# Mutating a minibinder against a PadR family regulator

The target is a PadR family transcriptional regulator from *Streptosporangium canum*.

Target sequence: MVVNVEQRTSLYRTIDRLAEAGLVAVLDTERDHAYPERTVYEVTDAGREAAREWLVDLLAVPKREFPQFPAALSHLLLSPEAIPDLLERRLAAVTASTAKLQAALTGQAEGGLHRAGLLELEYLHAVAVAEDRWLAVLIDDLRSGRLAWSPADFADPQ

Starting binder: DEPIREFLDDLQESSDIFRENPSPDGMEAYGKISKLFLSIFAAVAAIDRAEEAERSGASEEELEAEKEEAAARVEKTRALAAEVAAILLKILNQ

A model of the two together, with the target as the first chain:
């Protein structure tokens, strides 16, 4: 697997975090001492509460996001004849992503990951399936003529 | 408190990297990180149970059982953390 410079930095930081938390003793040629050993068992009451709050916040509070594709849908300035080919390119990518997510679900389950650890993949797969279906319907509506417009439809918006 | 949140955030960022660009080694890393997350929170819960048993005056037998379970979860978490570190180092050396 090939990782870029930013990804390499992130992975090294995670290794350092594991060592700082006392979960891994890191001894390498560039350092003469191990990080102080710590375990989850040695984390203070405050540390355990912080971990719980981290999870609760992520589950309960939707983060505000600005996804680009829905925003692009609000600016359909192209003719309806030009759009289906573009959306079919997107659909192909979404279909491939759906297949990769299904394979990851199957592979991780066969590797013994508890279903509680599969929920992220289940969610992402469900979203990909929904987008796949929505795109297919929209493309068919455009190609069939059930959805059409002209510049005149928007010439005098009031 | 902030160190724990930064640790969890960084671990999640590594999980995201492998989920987005899967390869055989990346899928292995993703799976091990997922197992580590589960183990961390299981250990937190086990430690909380042992402390509650002590606070509530549970029998010596119950308290010892809860402490043994917490210790086992911590040890499992350490083993998983070592596996995660090993796969990350393997990928970084490619």
């Amino acid at each position: 697997m090939v990782v870029n410079v930013e990804q390499r930095t992130s992975l090294y930081r995670t290794i350092d975090r594991l060592a700082e938390a006392g979960l891994v003793a890191v001894l390498d040629t560039e350092r003469d001492h191990a990080y102080p050993e710590r375990t989850v068992y040695e984390v203070t009451d405050a540390g355990r509460e912080a971990a719980r709050e981290w999870l609760v916040d992520l589950l309960a509070v939707p983060k505000r996001e600005f996804p680009q594709f829905p925003a692009a849908l609000s600016h359909l300035l192209l003719s309806p004849e030009a759009i289906p080919d573009l959306l079919e390119r997107r659909l192909a990518a979404v279909t491939a992503s759906t297949a990769k997510l299904q394979a990851a679900l199957t592979g991780q389950a066969e590797g013994g990951l508890h279903r509680a650890g599969l929920l992220e993949l289940e969610y992402l797969h469900a979203v990909a399936v929904a987008e796949d279906r929505w795109l297919a319907v929209l493309i068919d509506d455009l190609r069939s003529g059930r959805l059409a417009w002209s510049p005149a439809d928007f010439a005098d918006p009031q | 408190d902030e160190p724990i949140r930064e640790f969890l955030d960084d671990l999640q960022e590594s999980s995201d990297i492998f989920r987005e660009n899967p390869s055989p080694d990346g899928m292995e890393a993703y799976g091990k990180i997922s197992k580590l997350f589960l183990s961390i929170f299981a250990a937190v819960a086990a430690i909380d149970r042992a402390e509650e048993a002590e606070r509530s005056g549970a029998s010596e037998e119950e308290l010892e059982a809860e402490k043994e379970e917490a210790a086992a979860r911590v040890e499992k978490t350490r083993a998983l953390a070592a596996e995660v570190a090993a796969i990350l180092l393997k990928i970084l050396n490619q």

All structures and effects described here are computed predictions, judged at the binding interface rather than measured.

## Step 1: L38A and K67S

Together, L38A and K67S are predicted to be neutral. Shortening L38 in helix 2 gives up its contact with target A116 and G117, while S67 in helix 3 only grazes target V40. Small gains elsewhere may compensate. The starting binder remains the working design.

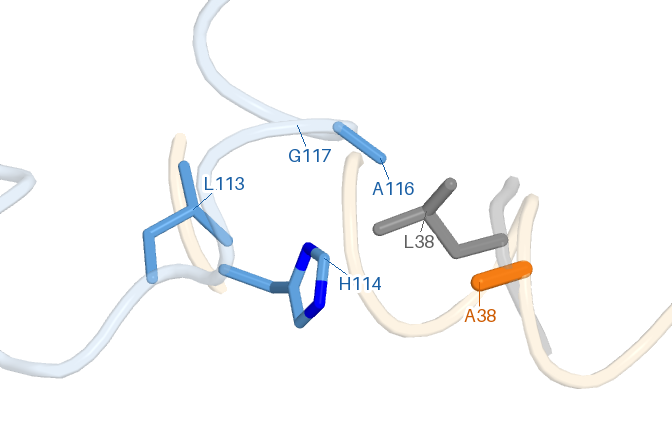
L38A near target L113, H114, A116 and G117, with the old side chain gray, the new one orange and target residues blue. Each close-up shows one of several predicted models, with close polar atoms joined by dashes; the text follows the consensus of the predictions, so the two can differ.

## Step 2: L92V

L92V is predicted to be tolerated, without improving on the working design. In helix 3, leucine lies against target R8, L11 and Y12 and makes a backbone hydrogen bond to R8. Valine loses R8 but keeps the other two, suggesting that a smaller hydrophobic residue suffices. L92 stays.

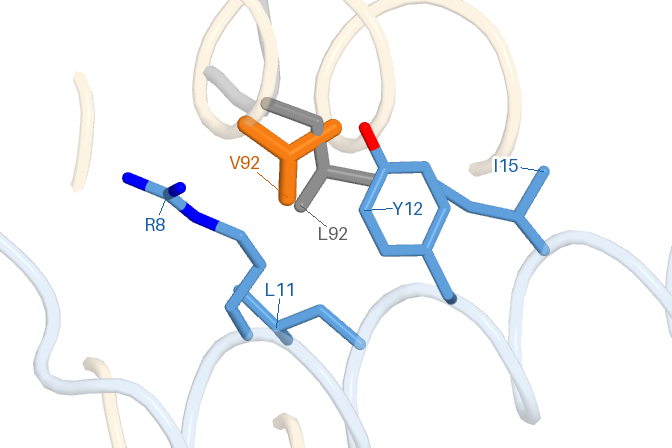
L92V with target R8, L11, Y12 and I15.

## Step 3: I17H, Y30F and L92D

With I17H, Y30F and L92D, the modelled interaction gets weaker, and the binder cannot be placed reliably. Originally, I17 touches target Q7 and Y30 hydrogen-bonds to target E120. Removing the tyrosine hydroxyl or putting a charge in L92's largely hydrophobic site could each hurt, but the effects cannot be separated. All three are discarded.

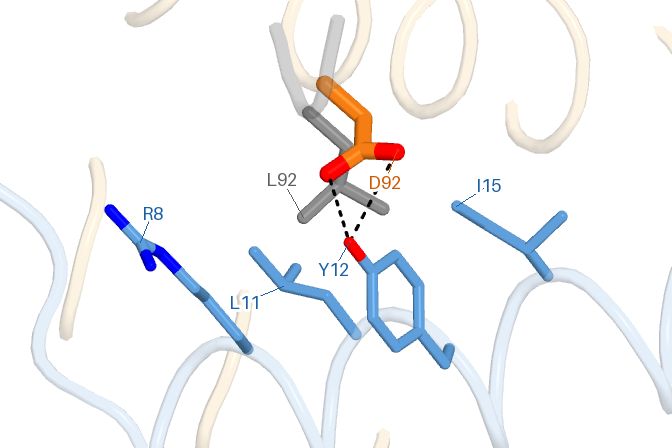
L92D with target R8, L11, Y12 and I15.

## Step 4: L11E and K67D

L11E with K67D is predicted to be severely damaging and is dropped. No reliable pose emerges, although binder L11 only brushes target T14 beforehand and K67 has no lasting contact. Those contacts do not explain the loss; perhaps charge at position 11 disturbs the binder's own packing.

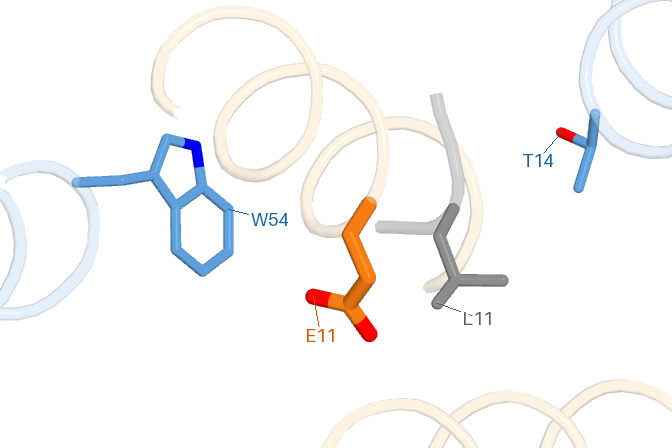
L11E near target T14 and W54, with the variant laid onto the earlier design's pose.

## Step 5: I47G and E51D

I47G and E51D, both in helix 2, are predicted to be beneficial as a pair. Glycine gives up most of isoleucine's contact with target R48. Aspartate, like glutamate, forms a salt bridge with R48 while sitting near the like-charged target D45. The gain is not evident from these contacts. Both enter the working design.

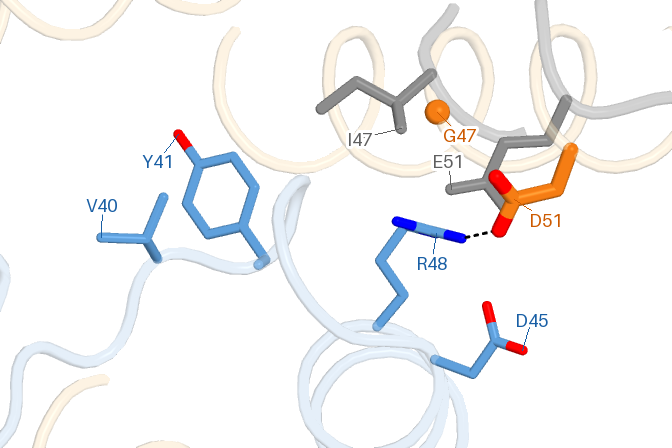
E51D and I47G with target V40, Y41, D45 and R48.

## Step 6: Y30F and A43K

The variant carrying Y30F and A43K scores far below the working design and is set aside. Its placement is uncertain. A43 has no stable target contact, whereas Y30 rests against target Q108 and L121 and hydrogen-bonds to E120. Both variants containing Y30F lose ground, which suggests the hydroxyl matters, though neither isolates it.

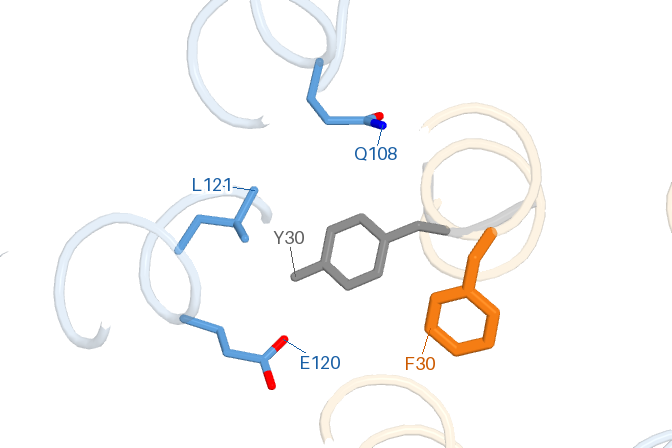
Y30F near target Q108, E120 and L121, with the variant laid onto the earlier design's pose.

## Step 7: I4M

I4M is predicted to be advantageous. Near the start of helix 1, methionine keeps isoleucine's contacts with target G47, A50 and A51 and also reaches V40. Its longer, flexible side chain probably covers this nonpolar patch more fully. M4 is carried forward.

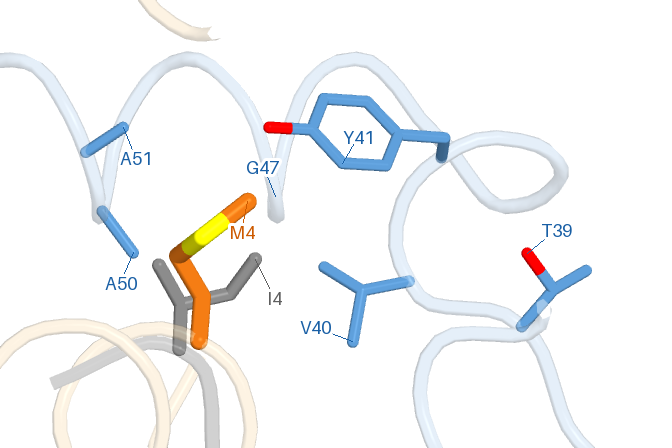
I4M with target T39, V40, Y41, G47, A50 and A51.

## Step 8: F7L, S15K and A82N

Combining F7L, S15K and A82N makes the modelled interaction stronger. In helix 1, L7 retains phenylalanine's contacts with target R17 and L18 but loses L23. K15 forms a salt bridge with target E120, which serine only skims, and binder Q12 gains a hydrogen bond to the same glutamate. N82 in helix 3 fits more closely against target V24.

Charge pairing at E120 is a plausible contributor, but no mutation can be credited individually. All three are kept.

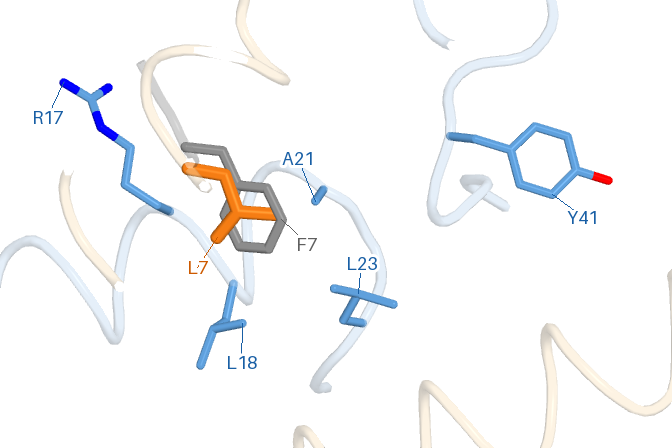
F7L with target R17, L18, A21, L23 and Y41.

## Step 9: E2N

E2N is predicted to be neutral. In the N-terminal loop, glutamate has no persistent partner, while asparagine settles against target A50. This peripheral contact seems to add little, and E2 remains.

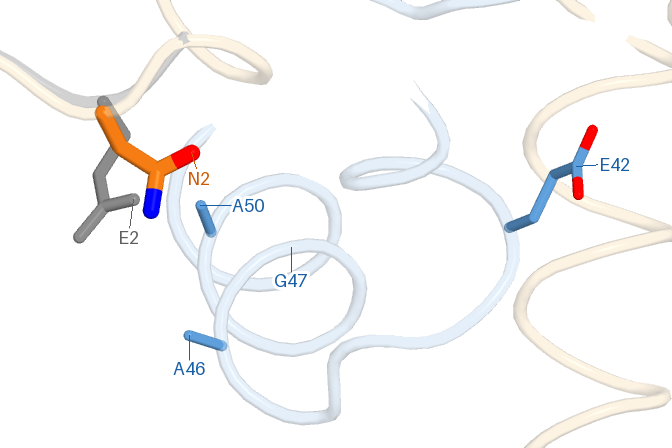
E2N with target E42, A46, G47 and A50.

## Step 10: E13K

The charge reversal E13K scores level with the working design. In helix 1, glutamate hydrogen-bonds to target S10 and forms a salt bridge with R13. Lysine loses both and brings positive charge near that arginine. Solvent exposure may soften the cost. The mutation is not adopted.

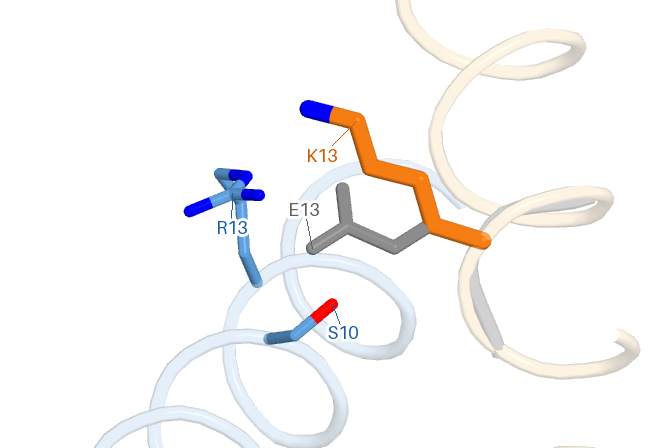
E13K with target S10 and R13.

## Step 11: S34E and L92E

S34E with L92E is predicted to be strongly deleterious. E34 loses serine's contact with target L113. E92 touches and hydrogen-bonds to target Y12 but gives up R8 and L11. The binder shifts, and its R5 and D9 lose their contacts with target W54. As in step 3, an acid may suit position 92 poorly, though S34E could also be responsible. Neither is kept.

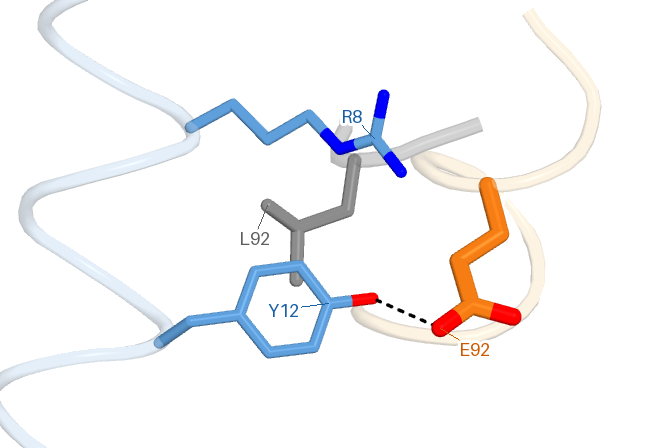
L92E near target R8 and Y12, with the old binder laid onto the new pose.

## Step 12: E2S, D10S and N21S

E2S, D10S and N21S are predicted to be tolerated together. S10 in the binder loses aspartate's salt bridges with target R13 and R17 but retains a backbone hydrogen bond to T14. The loop serines at 2 and 21 merely brush target A50 and M1, respectively. Those salt bridges appear dispensable in this combination. The working design is unchanged.

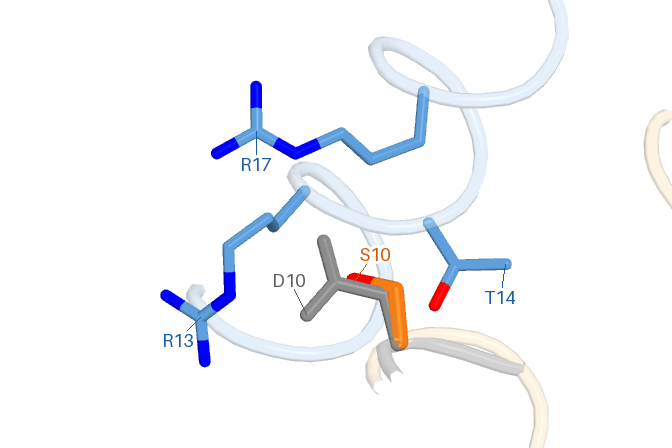
D10S with target R13, T14 and R17.

## Step 13: M27K

With M27K, the modelled interaction holds steady. Both residues at this helix 2 position make a backbone hydrogen bond to target Q108, which probably explains why the side chain matters little. M27 is retained.

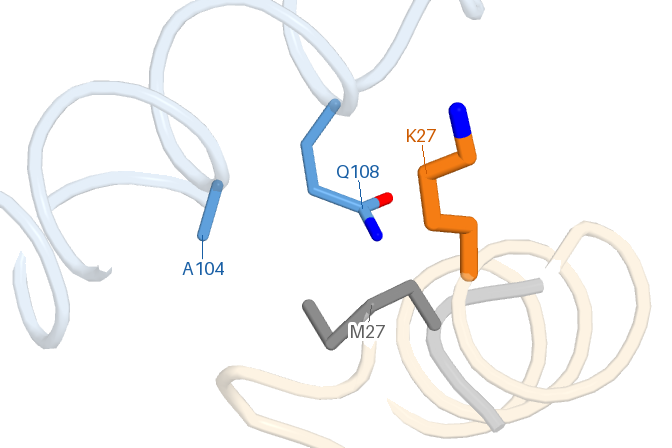
M27K with target A104 and Q108.

## Step 14: K15R and T77M

K15R and T77M score about the same as the working design. Arginine preserves the salt bridge with target E120, so either positive residue seems to serve. In helix 3, methionine lies against target L23 and Y41, where threonine only grazes L23. With no net gain, both are left out.

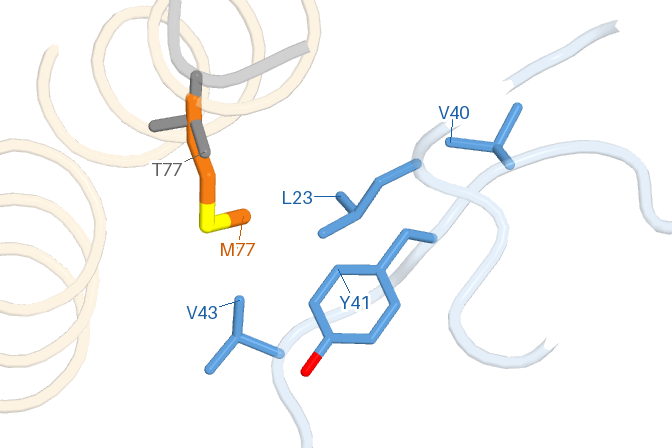
T77M with target L23, V40, Y41 and V43.

## Step 15: V74H

V74H is predicted to be neutral. In helix 3, valine scarcely reaches target Y41, whereas histidine rests on it and hydrogen-bonds to its backbone. Binder R78 meanwhile loses a hydrogen bond to the backbone of target G22, possibly cancelling the gain. The working design keeps V74 at this step.

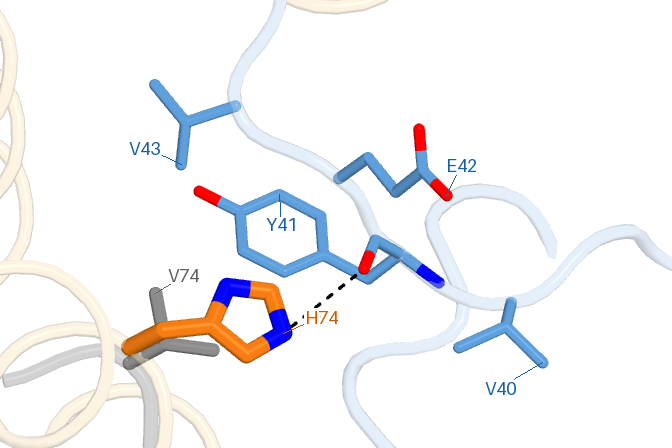
V74H with target V40, Y41, E42 and V43.

## Step 16: N21M and K35I

The pair N21M and K35I is predicted to be damaging. M21, in a loop, makes fuller contact with target M1, and I35 in helix 2 touches target L113 as lysine does. Elsewhere, binder Q12 loses its hydrogen bond to target E120, and P22 and S23 lose contacts too. These indirect losses may outweigh the added packing. Both mutations are discarded.

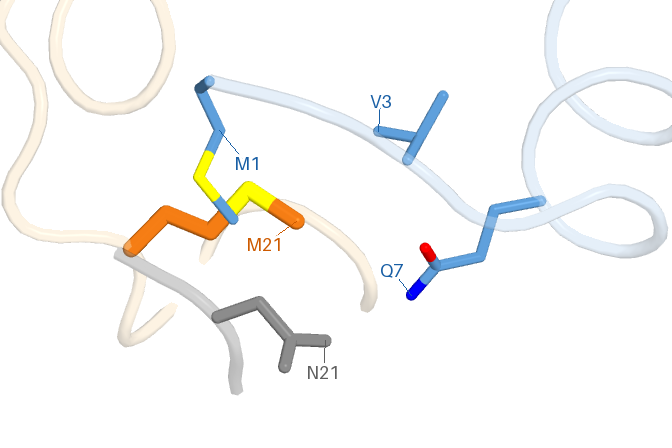
N21M with target M1, V3 and Q7.

## Step 17: R5K and V74H

R5K with V74H scores above the working design. In helix 1, K5 keeps arginine's contacts with target A50 and W54 and restores a salt bridge with E53 that the starting binder had. H74 now lies against target V40 and V43 and hydrogen-bonds to E42. Since V74H alone is neutral, R5K probably contributes, either itself or together with the repositioned histidine. Both are carried forward.

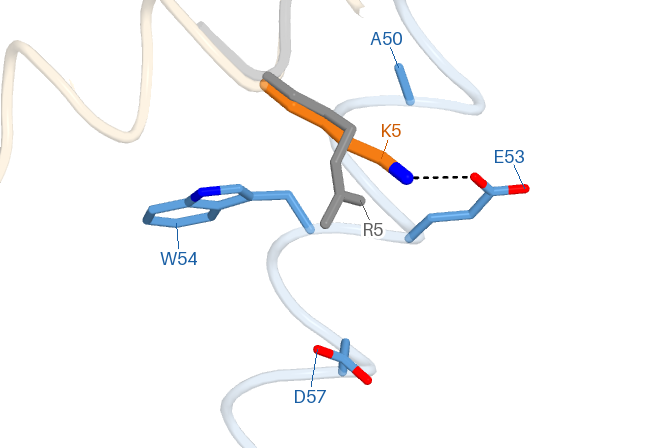
R5K with target A50, E53, W54 and D57.

## Step 18: S34H

S34H makes the modelled interaction much weaker. Histidine keeps serine's contact with target L113 and adds G117, but binder M4, R19 and P22 lose contacts elsewhere. A larger residue may crowd this part of helix 2, which would also fit the result with S34E. S34 stays.

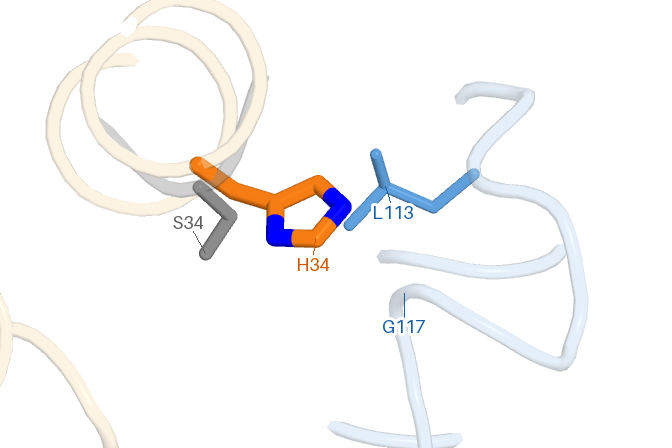
S34H with target L113 and G117.

## The final design

The best design comes from step 17 and carries I4M, R5K, F7L, S15K, I47G, E51D, V74H and A82N. It scores far above the starting binder, with a confidently predicted interface.

Final binder: DEPMKELLDDLQESKDIFRENPSPDGMEAYGKISKLFLSIFAAVAAGDRADEAERSGASEEELEAEKEEAAARHEKTRALANEVAAILLKILNQ

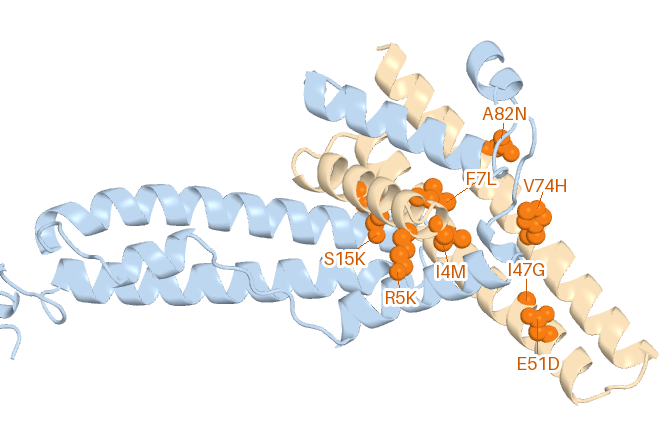
The final complex, with the target pale blue, the binder pale orange and side chains that differ from the start as orange spheres.

## What this target wants

The predictions favor hydrophobic coverage around target A50, A51 and W54, supplied by binder M4, L8, F37 and F41. Helix 3 covers target L11, Y12 and I15 with L88, L89 and L92, and valine is tolerated at 92. Of these positions, only 4 and 92 are tested directly.

The favored designs also offer polar partners to the target's acids: K5 for E53, H74 for E42, and Q12, R19, Y30 and lysine or arginine at 15 for E120. Binder D48 and D51 pair with target R48. Binder positions 2, 13 and 27 are more permissive.

The clearest warning is against bulk at binder position 34, where serine is favored. Acids at 11 or 92 and loss of the Y30 hydroxyl also look risky, although each appears only alongside other mutations. Finally, an added contact often brings no predicted gain, so judge each mutation across the whole interface.